# Mutating a nanobody against a DUF4262 domain-containing protein

The target is a DUF4262 domain-containing protein: MVPEDEIGPGFAYTIGLSHTHGASELAMFGLDVHAMHRMLNRLGAKSAAGTVLTEGQRHSDVADGHQVALRQVDLRWYRTFFGKAIGFYRRPPFPVSQVAWPDVDDRFHWEEQAEEGHRESQPQLWLPPSEHPVGTWTAEL

The starting nanobody, numbered sequentially along its chain: QLQLVESGGGLVQAGGSMRLSCAASRNIASFDVGWHRQAPGKQRELVAKISDDGTVYADSVKGRFTISRDNTKNTVYLQMNSLKVEDTAVYYCAALDKYEFRFYWGQGTQVTVSS

Predicted complex (target, then binder):
Amino acid sequence: MVPEDEIGPGFAYTIGLSHTHGASELAMFGLDVHAMHRMLNRLGAKSAAGTVLTEGQRHSDVADGHQVALRQVDLRWYRTFFGKAIGFYRRPPFPVSQVAWPDVDDRFHWEEQAEEGHRESQPQLWLPPSEHPVGTWTAEL
Amino acid sequence: QLQLVESGGGLVQAGGSMRLSCAASRNIASFDVGWHRQAPGKQRELVAKISDDGTVYADSVKGRFTISRDNTKNTVYLQMNSLKVEDTAVYYCAALDKYEFRFYWGQGTQVTVSS
Repeated sequence: MVPEDEIGPGFAYTIGLSHTHGASELAMFGLDVHAMHRMLNRLGAKSAAGTVLTEGQRHSDVADGHQVALRQVDLRWYRTFFGKAIGFYRRPPFPVSQVAWPDVDDRFHWEEQAEEGHRESQPQLWLPPSEHPVGTWTAEL
Repeated sequence: QLQLVESGGGLVQAGGSMRLSCAASRNIASFDVGWHRQAPGKQRELVAKISDDGTVYADSVKGRFTISRDNTKNTVYLQMNSLKVEDTAVYYCAALDKYEFRFYWGQGTQVTVSS
């Protein structure tokens, strides 16, 4: 887990799901760290129980009353966000899925109709860094 | 549990001003709070949002509307100036508790702008 830093809301990710269960690690951005821990633990428990977590899935039992969405992280972001996981596994690639949370109308930050302020709440780590929109999450990269 | 109560709506002539209030039943200083509106026959849309990082406005209201908050009163305001007939809608206050990841809605207040 990485606490919130000075450039915006913090992020959190799992370390060990790939080792223990052969599953994707999970990463989450833009909420309070305790909320993200709770949701990542719920998804991690599903994965440990045998649910396969893959790109494009929506899960409604993770965030009360709302869906979260899974997007596979492009490997080129690993040095930016996942240094402790790199140290733990000693060598990439280990898969990482970004867990995205929606706006008040259940639209995700990449969707055209998502509310204006929601677009900057989370990065789009399935895009290579060269294709990522300039903004809060790329201003220091 | 959080309750949000909107007030300040009503009838106003085009070109006029109105201020909406959203009173919360407890402290919301750490919440993202927004005003949304739904005109007859249209989808609900964000009008303005206030968060720790600042404010966001819909393009259709920029320069005319201002969102602000008074954390001592647990209240968020929407100052609406230079009102147009197109601003006629039910205005809803919504809040996001980022610690619990929970959305809250008020019941709405009608704003009617007459020509």

Every structure and binding outcome here is a computed prediction, not a measurement.

## 1. F103Y

The first design adds a hydroxyl to F103, a residue in the binder's CDR3 loop that rests against target H66, D103 and V104. Carrying F103Y, the binder is predicted to attach more firmly, and the mutation stays.

Tyrosine keeps those contacts and adds a hydrogen bond to the backbone of target P102, which probably helps anchor the ring. Binder Y99 also gains contact with target H34.

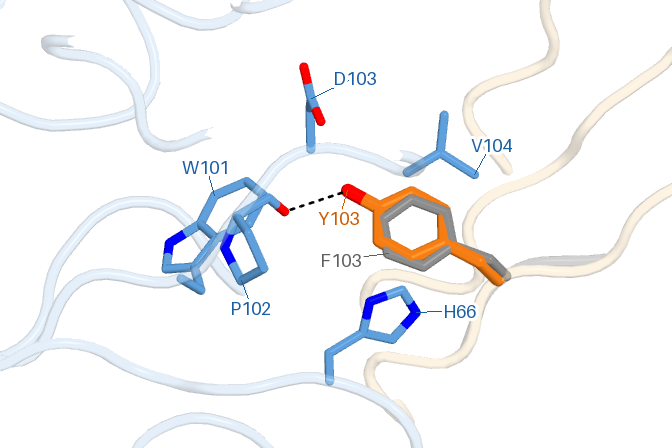
F103Y, with the old side chain gray, the new one orange, and target H66, P102, D103 and V104 blue. In every panel, a dashed line is a polar contact in that particular model; the discussion ignores those that don't recur across predictions.

## 2. K49Y

Binder K49, in CDR2, forms a salt bridge with target E115 and now becomes tyrosine. Modeling suggests that K49Y greatly loosens binding compared with the best design so far.

No reliable bound arrangement emerges, so the lost charge pair is only a possible cause. The lysine is restored.

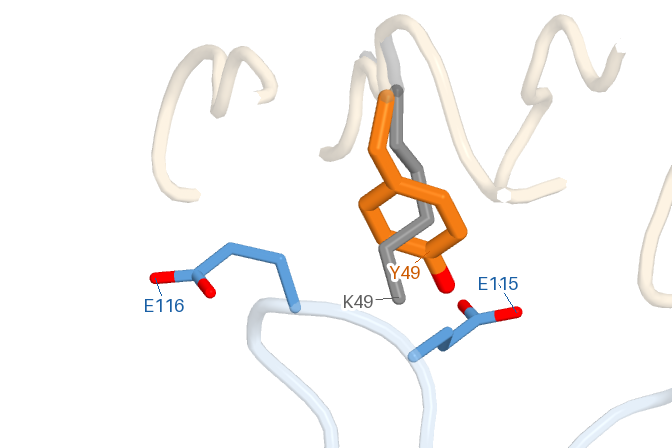
K49Y laid onto the earlier design's pose, near target E115 and E116.

## 3. D53L and Y99R

Binder D53, in CDR2, has no steady partner, while Y99, in CDR3, touches target D32 and H34 and makes a backbone hydrogen bond to R38. Predictions place D53L with Y99R above the best design so far, and both carry forward.

R99 forms a salt bridge with target D32 and hydrogen bonds with H34 and, backbone to backbone, A35. Binder E100 gains a backbone hydrogen bond to target R38, while L53 only grazes target E120 and T136. Arginine seems suited to this acidic, polar patch, but neither mutation is tested alone.

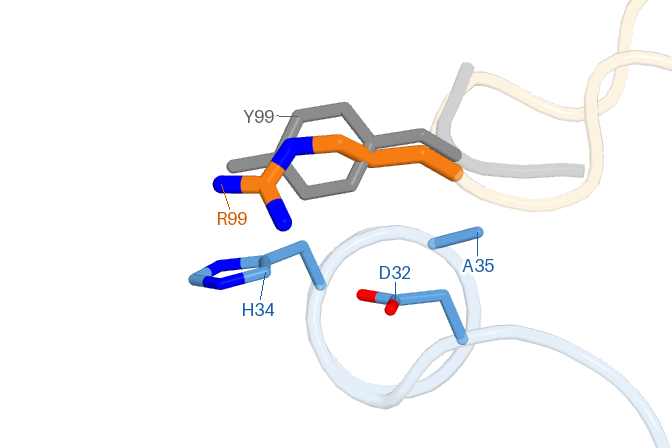
Y99R beside target D32, H34 and A35.

## 4. R99W and F101M

Tryptophan replaces the arginine facing target D32, H34 and A35. Methionine replaces CDR3's F101, which nestles among target L31, M39, A63, H66, W101 and P102. This variant's predicted affinity is lower than that of the best design so far.

W99 loses arginine's bonds to all three partners, M101 misses target A63 and P102, and binder E100 loses its bonds to target R38. Either mutation could be responsible, and neither is kept.

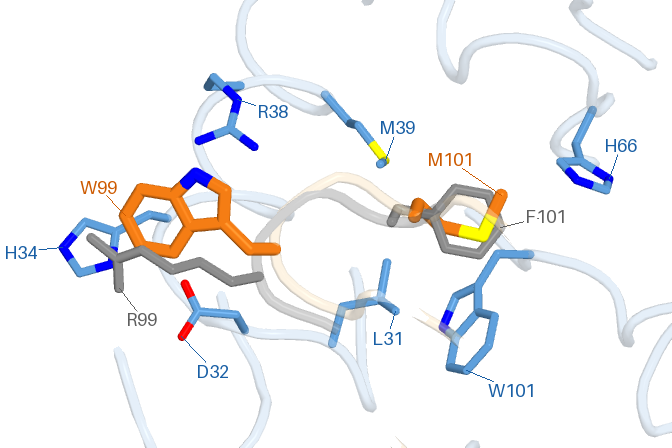
R99W and F101M among target L31, D32, H34, R38, M39, H66 and W101.

## 5. F101I

Here binder F101 alone changes, putting isoleucine into the largely hydrophobic pocket around target L31, M39 and W101. Honestly, the modeled F101I mutant looks like a step backward.

Despite a new backbone hydrogen bond to target H66, isoleucine misses A63 and P102, and the binder's neighboring R99 and E100 lose some contacts. A smaller, branched side chain probably fills the pocket less well than a ring.

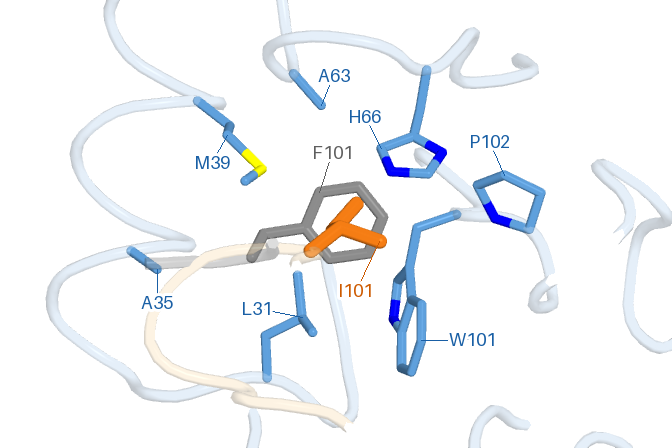
F101I among target L31, M39, A63, H66, W101 and P102.

## 6. F101T

Next, threonine takes the place of binder F101 in the same pocket. The modeled interface after F101T is far less stable.

The binder finds no convincing placement. Threonine is small and polar, so it likely sacrifices more hydrophobic contact than isoleucine does. F101 remains.

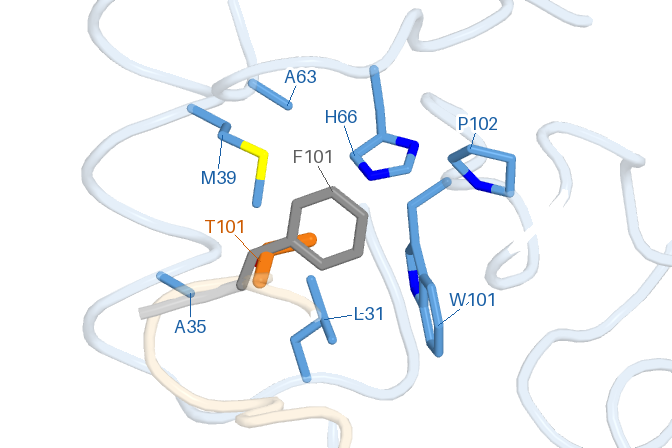
F101T laid onto the earlier design's pose, among target L31, M39, A63 and W101.

## 7. K49Y

Tyrosine again replaces binder K49, the salt-bridge partner of target E115, this time with L53 and R99 present. Carrying K49Y, the binder is expected to attach more firmly, and this becomes the best design so far.

Y49 lies against target G117, where the lack of a side chain can let a ring approach the backbone. Binder framework residue H36 now touches target E115. The contacts don't explain the reversal from design 2, though the intervening mutations may make the salt bridge dispensable.

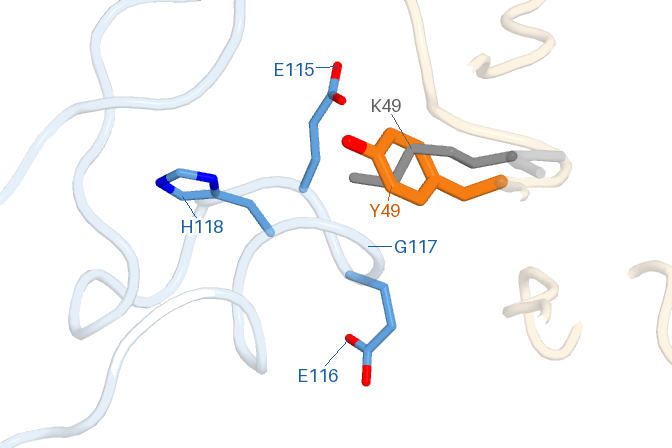
K49Y beside target E115, E116, G117 and H118.

## 8. K98L

In CDR3, K98 leans on target L31 and shares a backbone-to-backbone hydrogen bond with D32. Modeling suggests that K98L loosens binding sharply.

There is no dependable complex to inspect. Leucine could in principle make the same backbone bond, so lysine's charge or flexible reach may be what matters.

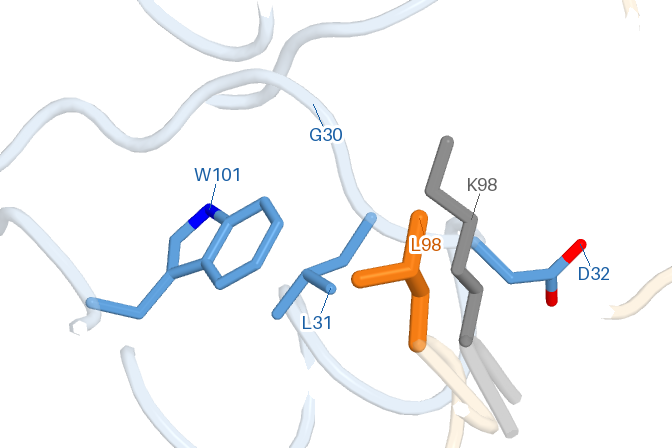
K98L laid onto the earlier design's pose, near target G30, L31, D32 and W101.

## 9. L53Y and V56N

Two CDR2 residues change: L53, which touches target E120, and V56, which sits against target E116 and G117. Predictions place L53Y with V56N far below the best design so far.

The binding geometry is too uncertain to separate the effect of added bulk at 53 from that of added polarity at 56.

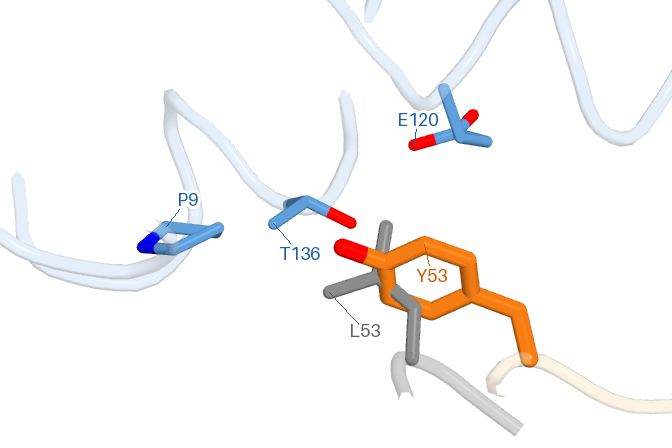
L53Y with target P9, E120 and T136.

## 10. Y103L

Leucine replaces binder Y103, which contacts target H66, D103 and V104 and hydrogen bonds to the P102 backbone. The Y103L variant's computed affinity is much lower.

No trustworthy pose results. Leucine lacks both the ring and the hydroxyl, so hydrophobicity alone is apparently not enough here.

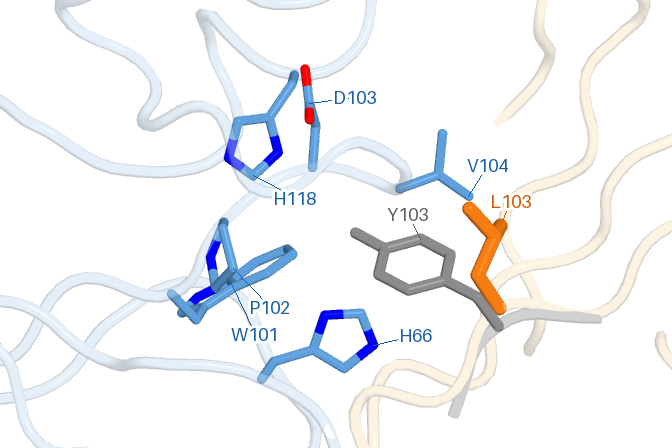
Y103L laid onto the earlier design's pose, near target H66, P102, D103 and V104.

## 11. R99L

In the best design so far, binder R99 touches target D32, though without the earlier salt bridge, and hydrogen bonds to H34 and the A35 backbone. In the predictions, the R99L mutant looks like a step backward.

Leucine still touches target D32 and makes a backbone hydrogen bond to R38, but lets go of H34 and A35. Its side chain cannot hydrogen bond, which likely contributes.

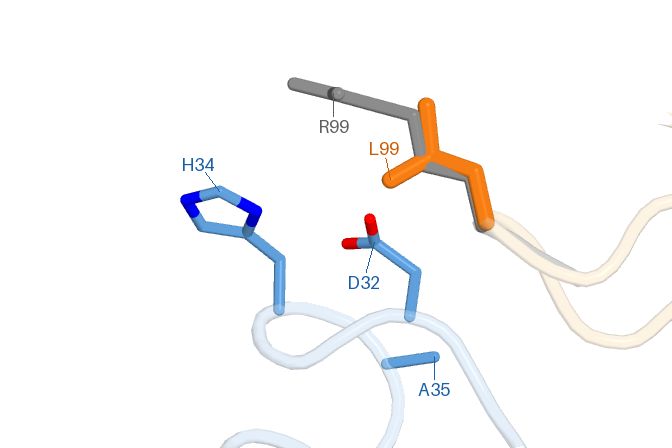
R99L beside target D32, H34 and A35.

## 12. R99K and Y103F

This design swaps binder R99, the partner of target H34 and A35, for lysine and removes the hydroxyl from Y103, beside target P102. The modeled interface after R99K and Y103F is far less stable.

The hydrogen bonds to all three target residues disappear. Lysine's positive charge apparently cannot reproduce arginine's contacts, although this design cannot divide the loss between the mutations.

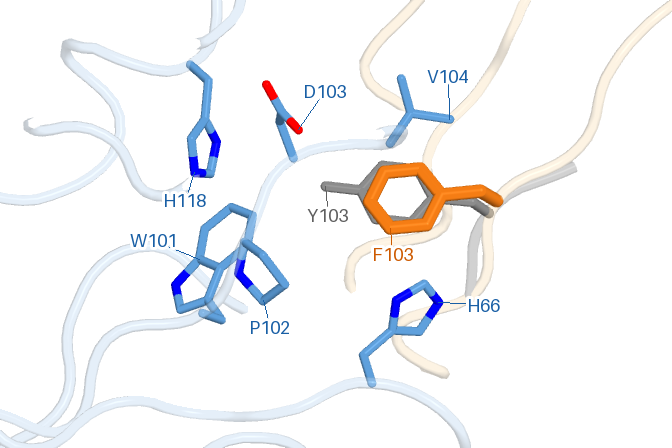
Y103F beside target H66, P102, D103 and V104.

## 13. V56N

Binder V56, next to target E116 and G117, now becomes asparagine on its own. Carrying V56N, the binder is predicted to attach much less firmly.

N56 keeps only target G117. Elsewhere, binder H36 loses target E115, and R99 loses target H34 and A35. Valine's compact, nonpolar shape may help seat the whole binder. This mutation could be enough to explain design 9, leaving the effect of L53Y unknown.

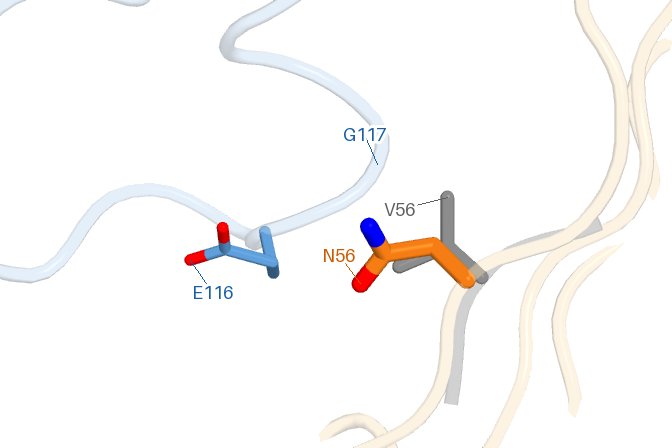
V56N beside target E116 and G117.

## 14. R99A

Alanine trims away most of binder R99, the side chain lying along target D32 and H34. The modeled complex suggests that R99A loosens binding.

Like leucine, alanine touches target D32 and makes a backbone hydrogen bond to R38 while losing H34 and A35. That similarity points to arginine's reach and hydrogen bonding as its useful features.

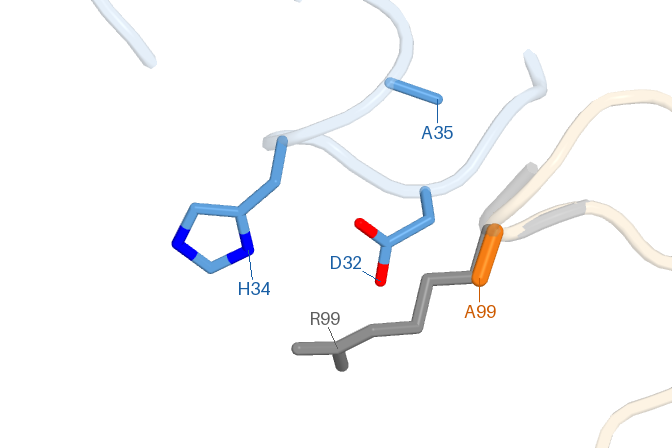
R99A beside target D32, H34 and A35.

## 15. Y103F

Binder Y103, hydrogen bonded to the backbone of target P102, returns to phenylalanine with no other mutation. Predictions place Y103F below the best design so far.

The ring keeps its neighbors, but that bond goes, as does the backbone bond between binder R99 and target A35. This supports a role for the hydroxyl and suggests that R99K contributes to the larger drop in design 12.

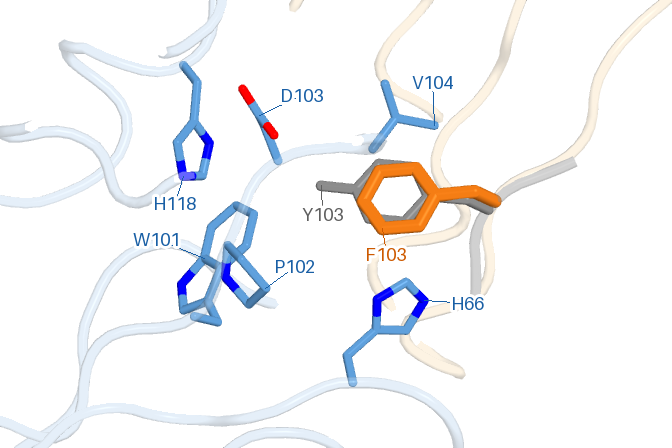
Y103F among target H66, W101, P102, D103 and V104.

## 16. V56Y

A large aromatic side chain replaces binder V56 against target E116 and G117. The V56Y variant's predicted affinity is far lower.

Y56 retains only target E116. Binder L53 loses target E120, and R99 loses target H34 and A35. The ring may be too bulky for this close approach, shifting the binder.

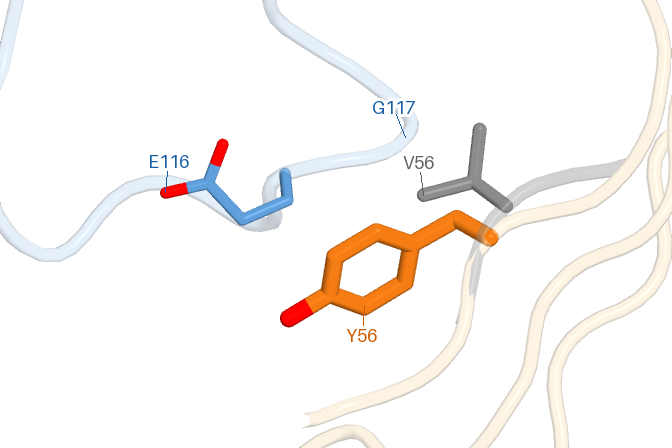
V56Y beside target E116 and G117.

## 17. V56N and Y103L

This design changes both binder V56, beside target E116 and G117, and Y103, beside target H66 and P102 through V104. The interface after V56N and Y103L is predicted to be far less stable.

No clear binding mode emerges, consistent with the large loss each mutation causes alone.

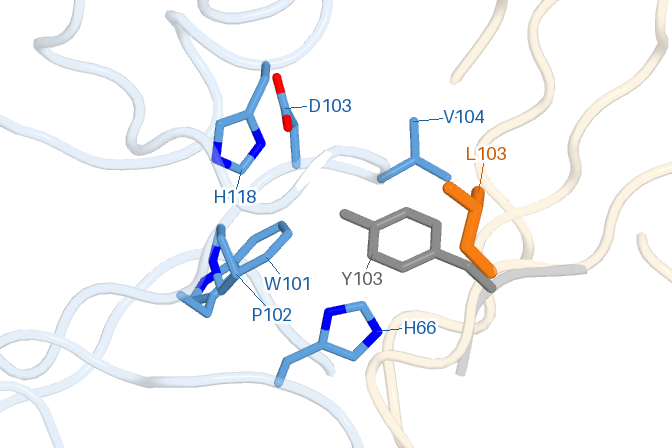
Y103L laid onto the earlier design's pose, beside target H66, P102, D103 and V104.

## What this target wants

The best overall is design 7, which carries K49Y, D53L, Y99R and F103Y and is predicted to bind far better than the start: QLQLVESGGGLVQAGGSMRLSCAASRNIASFDVGWHRQAPGKQRELVAYISDLGTVYADSVKGRFTISRDNTKNTVYLQMNSLKVEDTAVYYCAALDKREFRYYWGQGTQVTVSS

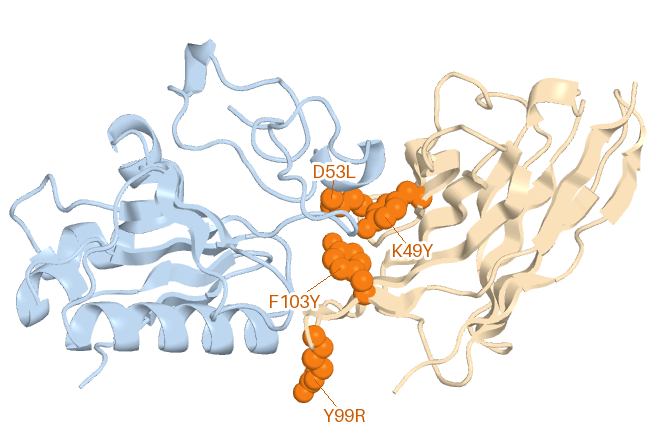
The final complex, with the target pale blue, the binder pale orange, and side chains that differ from the start as orange spheres.

The predictions favor an interface centered on CDR3. They prefer phenylalanine at binder position 101, filling the pocket around target L31, M39 and W101, and tyrosine at 103, bonding to the target's P102 backbone. Arginine at 99 suits target D32 and H34, and lysine does far better than leucine at 98. Binder E100, R102 and R44 form salt bridges with target R38, D64 and D105, respectively, though no mutation tests them.

In CDR2, the predictions favor compact valine at 56, against target E116 and G117. Tyrosine at 49 helps only in the design already carrying L53 and R99, and leucine's own contribution at 53 is unresolved.

They argue against nonaromatic residues at 101 or 103, giving up arginine's hydrogen bonding at 99, and polar or bulky replacements at 56.